Reading a minibinder's interface with MazG

The starting design is a helical minibinder of 63 residues that has no reliably predicted way of sitting on its target, the Legionella nucleoside triphosphate pyrophosphohydrolase MazG. Every structure and binding effect here is a computed prediction, not a measurement.

Target sequence: MNLFNKLVNLELDATQFGFRWENARQILAQIESECAEVNQTLDQEEASDLLQYEIGDLLHAVLSLCLFCGFDPELTLENSLNKFEQRFLAVKQLAKAKGLNHLNHFSFEQLMELWTEAKILSDNKERKS

Starting binder: MSELERELEAARQFLQAVEELQDAQRRGDPAAIAVGVSDADVEYMIRMLRNLISRYERQVAAQ

Predicted complex (target, then binder):
């Protein structure tokens, strides 16, 4: 079975049974709680299976918010990945303009600055189309 | 008929039944009210069914 089909079918079944979210804010609060669980588990060296489980709960909560707001979770993810892809192509162009074949020596902060610059270039191209 | 096509047809039939329930509740039909599903839950189920049908339709088209 397609996992996104399973997600929507489970949400239907839960709603029919009366086990459902009342509003998007409740789901957002659950997401914040799951982030706290992941953060706590990251501090534990021996919790690799638990970490995967907690990340799974976080993923599920985010997808539930997407559904609750009236969006298809698969299309929402696809659109985000397409946007990332376009911005990453701009990152490669900026690196090439600097004479770089890779960014291995960049700090995380330098990477985020480059990402912000690439975002500006990518957004300008989208406005012309 | 593929499994996906069977699921699509089942979802369409389910949507029709939930829409009929919604209409009956809006008319004040005692049997429909006795089901005990709130107006908000019925509306949400319809949105989820339409999402699911749209997904199945795209997946069938991609076969």
């Amino acid at each position: 079975m397609n996992l996104f089909n399973k997600l929507v079918n489970l949400e239907l079944d839960a709603t029919q049974f009366g086990f459902r979210w009342e509003n998007a804010r409740q789901i957002l609060a659950q997401i914040e709680s799951e982030c706290a669980e992941v953060n706590q588990t990251l501090d534990q060296e021996e919790a690799s299976d638990l970490l995967q489980y907690e990340i799974g709960d976080l993923l599920h909560a985010v997808l539930s918010l997407c559904l609750f707001c009236g969006f298809d979770p698969e299309l929402t993810l696809e659109n985000s990945l397409n946007k990332f892809e376009q911005r990453f192509l701009a990152v490669k162009q900026l690196a090439k303009a600097k004479g770089l074949n890779h960014l291995n020596h960049f700090s995380f902060e330098q990477l985020m600055e480059l990402w912000t610059e690439a975002k500006i270039l990518s957004d300008n191209k989208e406005r012309k189309s | 008929m593929s499994e996906l096509e069977r699921e699509l047809e089942a979802a369409r039939q389910f949507l029709q039944a939930v829409e009929e329930l919604q209409d009956a509740q809006r008319r004040g039909d005692p049997a429909a009210i006795a089901v005990g599903v709130s107006d908000a839950d019925v509306e949400y189920m319809i949105r989820m069914l339409r999402n699911l049908i749209s997904r199945y339709e795209r997946q069938v088209a991609a076969q």

All edits are to the binder, and each mutant is compared with the parent sequence, meaning the best design so far.

The first mutant combines p.Gln13Ala in helix 1 with p.Asp41Gln in helix 3, where neither original residue has assignable contacts. Would you expect the pair to destabilise the complex? No, predicted stability stays about the same. The binder's placement remains uncertain, and the parent sequence stands.

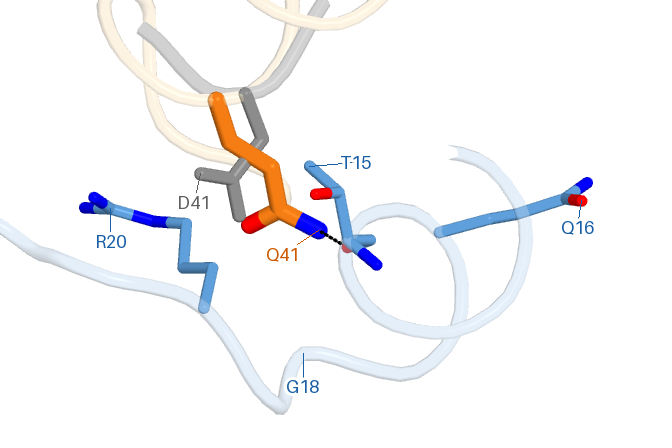
Position 41 in p.Asp41Gln, with the old side chain gray, the new one orange, and target Thr15, Gln16 and Arg20 blue. Each close-up shows one of several predicted models, with close polar atoms joined by dashes; the text goes by what most predictions agree on, which may be fewer bonds.

Binder Asn51, in helix 3, likewise has no defined partners. Does p.Asn51Ile make this a better binder? Yes, in the prediction it does, and the edit is kept. The binder now settles into place, with Ile51 against target loop residues Gly70, Phe71 and Asp72. A hydrophobic side chain probably suits this patch better than an amide, which is costly to remove from water.

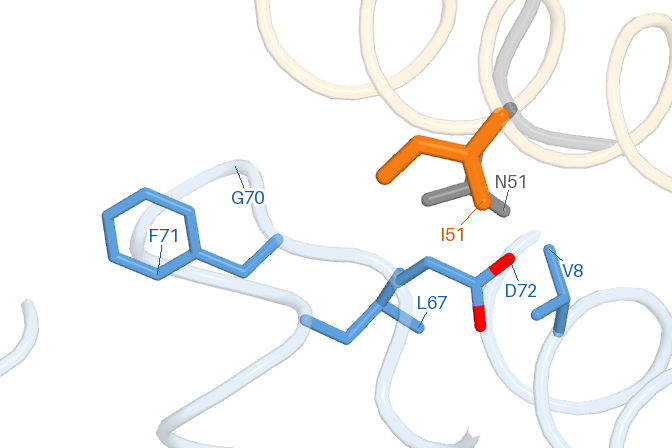
Edit p.Asn51Ile beside target Gly70, Phe71 and Asp72.

Next door, binder Leu52 rests on Val8 and Asn9 of a target helix. How would you characterise the outcome of p.Leu52Val? Predicted binding is severely impaired. The binder loses its defined placement, perhaps because the shorter valine cannot fill leucine's space and is less comfortable in a helix.

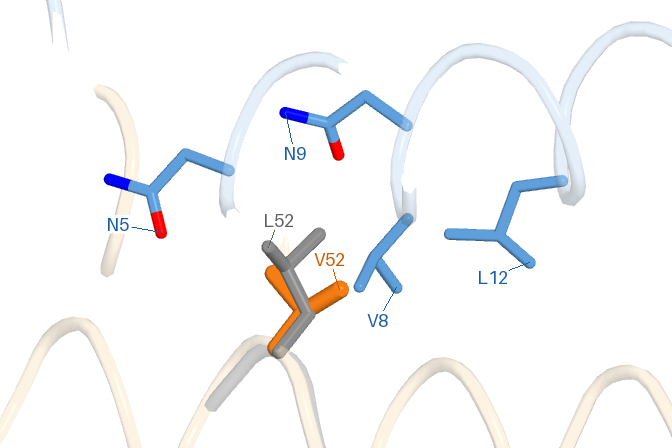
Edit p.Leu52Val near target Val8 and Asn9.

Binder Tyr56, a turn further along, lies against target Asn5 and hydrogen-bonds to target Asn9. Is p.Tyr56Gln an improvement or a regression? A predicted regression. Gln56 only grazes target Asn5, while binder Leu52 trades its contact with target Val8 for one with Asn5. Glutamine seems to lack the reach and broad surface of tyrosine.

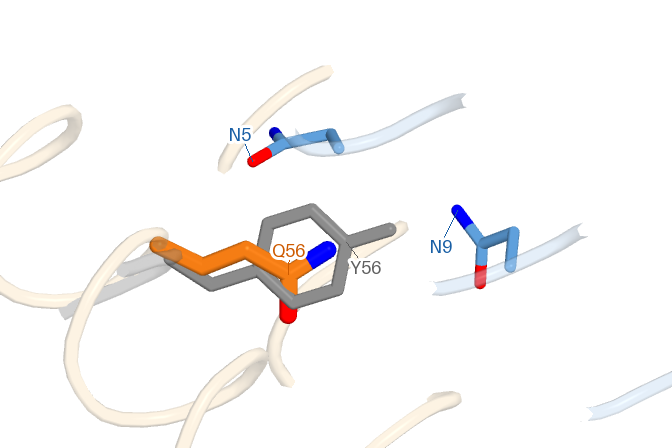
Edit p.Tyr56Gln with target Asn5 and Asn9.

Binder Arg55 hydrogen-bonds to target Asn2 and Asn5, leans on target Phe4, and forms salt bridges with target Asp72 and Glu74. Would you expect p.Arg55Glu, together with p.Leu52Val beside target Val8 and Asn9, to destabilise the complex? Yes, it is predicted to be greatly destabilised, with no dependable placement. Glutamate may repel the target's acids, but the valine edit alone does comparable harm, so the share due to charge reversal is unknown.

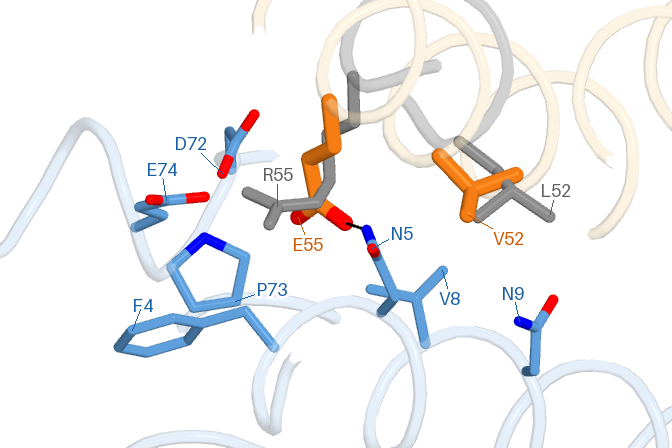
Edits p.Arg55Glu and p.Leu52Val among target Val8, Asn9, Asp72 and Glu74.

Another edit, p.Leu52His, replaces the leucine lying on target Val8 and Asn9 with a ring. Does it make a better binder? No, the prediction is a far worse one, again without a settled position. Histidine is flat and polar, so this result and valine's suggest that the site needs both leucine's shape and its hydrophobicity.

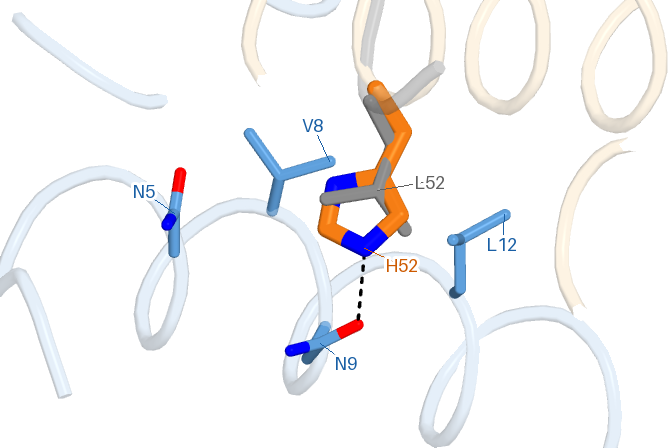
Edit p.Leu52His near target Val8, Asn9 and Leu12.

Binder Ile51 covers target Gly70, Phe71 and Asp72. What does trimming it by p.Ile51Val do to binding? Modelled binding is essentially unchanged, and isoleucine stays. Val51 meets target Leu67 and Asp72, while binder Arg47 gains contact with target Gly70 and binder Arg58 with target Leu75. This patch apparently accepts either branched hydrophobic residue.

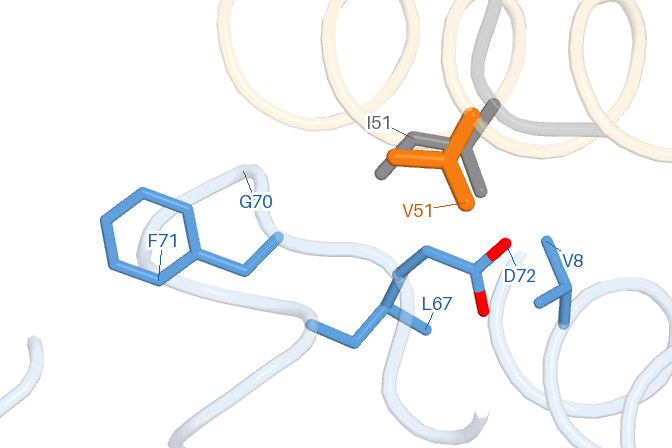
Edit p.Ile51Val beside target Leu67, Gly70 and Asp72.

Binder Arg47, in helix 3, hydrogen-bonds to the backbone of target Phe68. Is p.Arg47Ile a step forward or back? Neither; it is predicted to perform on par and is not kept. Ile47 merely brushes target Gly70, suggesting that the lost hydrogen bond contributes little.

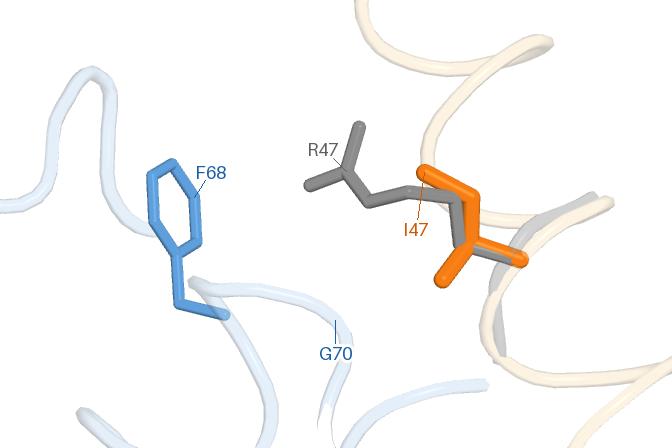
Edit p.Arg47Ile with target Phe68 and Gly70.

In the same helix, binder Asp41 touches target Thr15 and forms a salt bridge with target Arg20, while binder Met45 spans target Leu12, Thr15 and Gln16. Would you expect p.Asp41Gln with p.Met45Ile to destabilise the complex? No, computed stability is much the same, and neither edit is adopted. Gln41 hydrogen-bonds to the backbone of target Thr15 and rests on target Arg20, and Ile45 retains target Leu12 and Thr15. The new bond may offset the lost contacts.

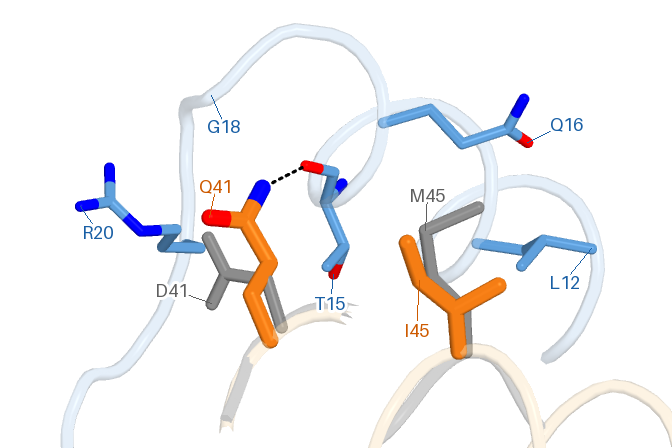
Edits p.Asp41Gln and p.Met45Ile along target Leu12, Thr15, Gln16 and Arg20.

Binder Val37 sits in a loop without lasting target contact, and binder Asp41 still pairs with target Arg20. Does p.Val37Lys with p.Asp41Gln make a better binder? Yes, it is predicted to, and both edits join the parent sequence. Lys37 lies against target Gln16 and bonds to its backbone, Gln41 again engages target Thr15 and Arg20, and binder Tyr44 gains contact with target Thr15. The added backbone bonds plausibly help, though neither edit is tested alone.

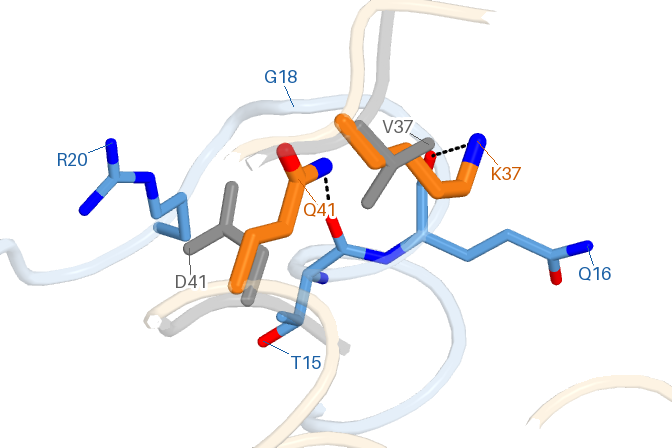
Edits p.Asp41Gln and p.Val37Lys near target Thr15, Gln16 and Arg20.

Binder Gln41 now bonds to the backbone of target Thr15 and lies against target Arg20. How would you characterise p.Gln41His? Predicted binding is impaired. His41 keeps both contacts and adds a hydrogen bond to target Arg20, but binder Tyr44 loses its packing and hydrogen bond with target Glu11. The stiffer ring may satisfy its own partners at a neighbour's expense.

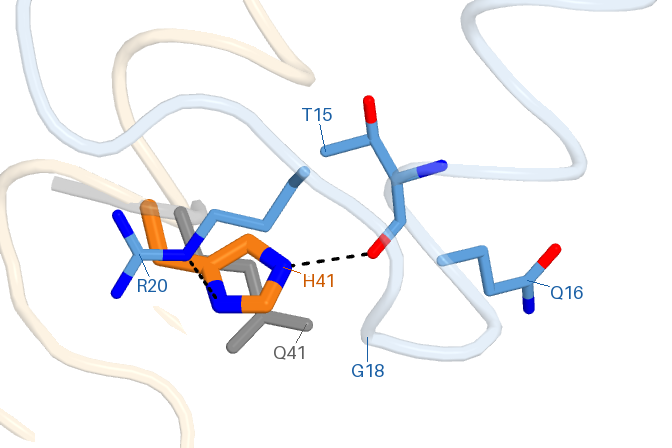
Edit p.Gln41His beside target Thr15 and Arg20.

In the updated parent sequence, binder Leu52 still meets target Val8 and Asn9. Is p.Leu52Val an improvement or a regression here? A large predicted regression. The binder keeps a defined position, but Val52 reaches only target Val8. Binder Phe14, in helix 1, loses target Leu12 and Gln16, and binder Met45 loses target Thr15, suggesting that leucine helps seat distant parts of the interface.

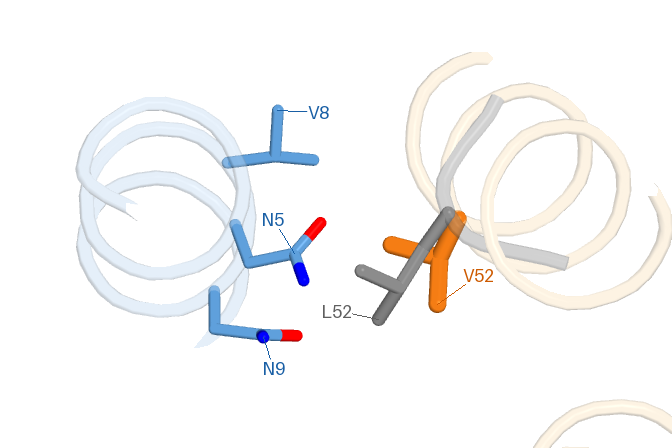
Edit p.Leu52Val with target Asn5, Val8 and Asn9.

Binder Met48, in helix 3, contacts target Glu11, Leu12 and Thr15. Would you expect p.Met48Leu to destabilise the complex? No, the modelled complex is stabilised, and the edit is carried forward. Leu48 keeps target Glu11 and Leu12 and exchanges Thr15 for Leu67. Binder Tyr44 gains a bond to the backbone of target Phe68, while binder Phe14 leaves target Gln16. Leucine's branched tip may fit more snugly between the target's leucines.

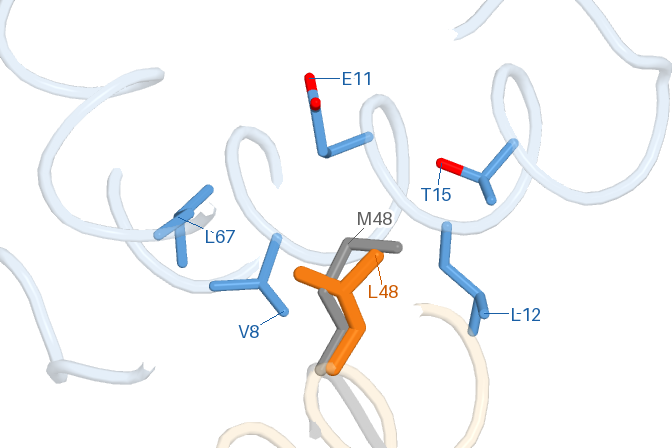
Edit p.Met48Leu among target Glu11, Leu12, Thr15 and Leu67.

Binder loop residue Ser38 skims target Arg20. Binder Tyr44 contacts target Glu11, Thr15, Leu67 and Phe68, hydrogen-bonding to Glu11 and the Phe68 backbone. Does p.Ser38Gln with p.Tyr44Gln make a better binder? Yes, by prediction, and both edits are kept. Gln38 still only skims target Arg20, and Gln44 rests on target Thr15 and Phe68 without tyrosine's hydrogen bonds. These contacts do not explain the gain, and neither edit can be credited separately.

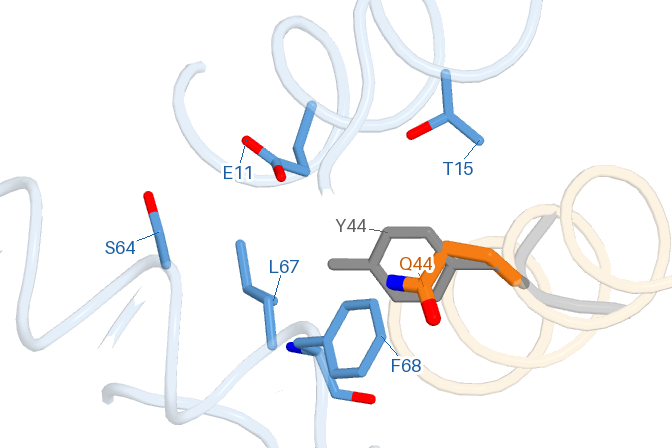
Edit p.Tyr44Gln near target Glu11, Thr15, Leu67 and Phe68.

Binder Arg55 links target Asn2, Phe4 and Asn5 to the target's acidic Asp72 and Glu74. What is the binding outcome of p.Arg55Ser? Computed binding is impaired. Ser55 retains only a hydrogen bond to target Asn5. Nearby, binder Ile51 trades target Val8 for Leu67, and binder Leu52 gains target Asn5. Losing the long, positive side chain and its salt bridges is the likely cost.

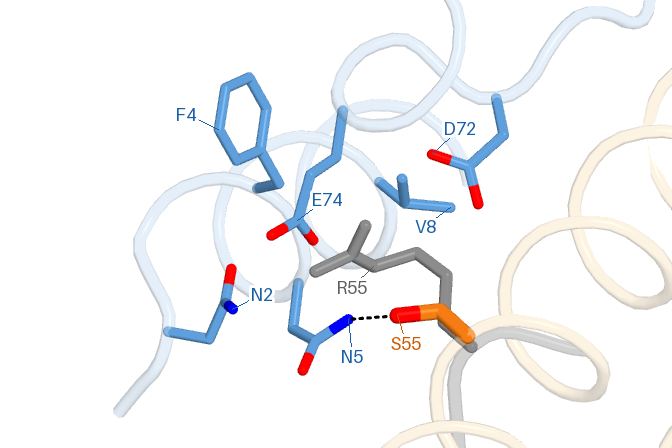
Edit p.Arg55Ser with target Asn2, Asn5, Asp72 and Glu74.

Binder Tyr56 engages target Asn5 and Asn9, and binder Gln59, late in helix 3, hydrogen-bonds to target Asn5. Is p.Tyr56Ser with p.Gln59Tyr an improvement or a regression? A large regression in predicted binding. Neither new residue holds a target contact, binder Phe14 loses target Leu12, and binder Leu52 loses target Asn9. A tyrosine one turn away apparently cannot replace the original, although either edit could contribute to the loss.

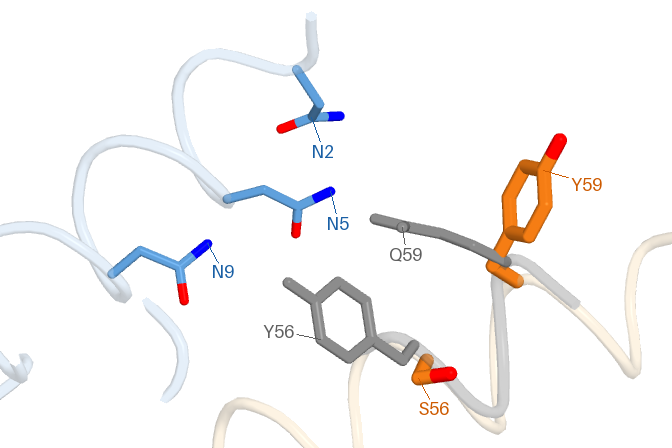
Edits p.Tyr56Ser and p.Gln59Tyr near target Asn2, Asn5 and Asn9.

Binder Met45 lies across target Leu12, Thr15 and Gln16. Further along helix 3, binder Arg58 forms a salt bridge with target Asp72 and touches target Leu75. Would you expect p.Met45Gln with p.Arg58Met to destabilise the complex? Yes, the predicted destabilisation is large, and the parent sequence stands. Gln45 makes only glancing contact with methionine's former partners, and Met58 scarcely reaches target Asp72. Lost hydrophobic packing, lost charge pairing or both may be responsible.

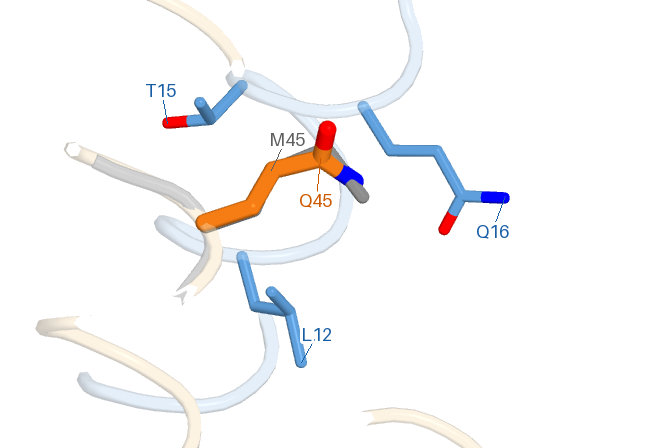
Edit p.Met45Gln beside target Leu12, Thr15 and Gln16.

The best design in the series carries p.Val37Lys, p.Ser38Gln, p.Asp41Gln, p.Tyr44Gln, p.Met48Leu and p.Asn51Ile. Its predicted binding is far better than the starting design's, and its interface is modelled with confidence.

Best binder: MSELERELEAARQFLQAVEELQDAQRRGDPAAIAVGKQDAQVEQMIRLLRILISRYERQVAAQ

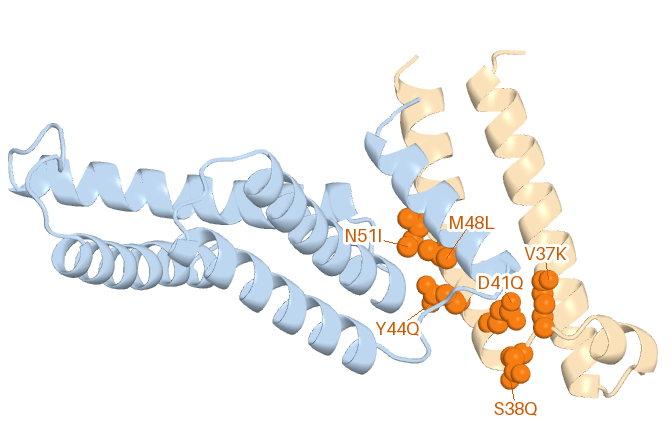
The whole final complex, with the target pale blue, the binder pale orange, and side chains that differ from the start as orange spheres.

For this target, the predictions favor a binder helix with a hydrophobic middle and polar contacts toward either end. Binder Met45, Leu48, Leu49, Ile51 and Leu52, helped by Phe14, cover the target surface around Val8, Leu12, Leu67 and Phe71. Leucine is preferred at binder position 48 and strongly preferred at 52. Position 51 takes isoleucine or valine, and 45 appears to tolerate isoleucine.

At one end, the predictions favor binder Arg55 facing target Asp72 and Glu74, and binder Tyr56 reaching target Asn5 and Asn9. Binder Arg58 and Gln59 support this region, though their separate value is untested. At the other end, they favor binder Gln41 bonding to the backbone of target Thr15 and Gln16, in combination with binder Lys37, Gln38 and Gln44. Binder position 47 seems less demanding.

The binder changes to avoid, on these predictions, are valine or histidine at 52, asparagine at 51, histidine at 41, shortening Arg55 or Tyr56, and making position 45 polar while removing the charge at 58.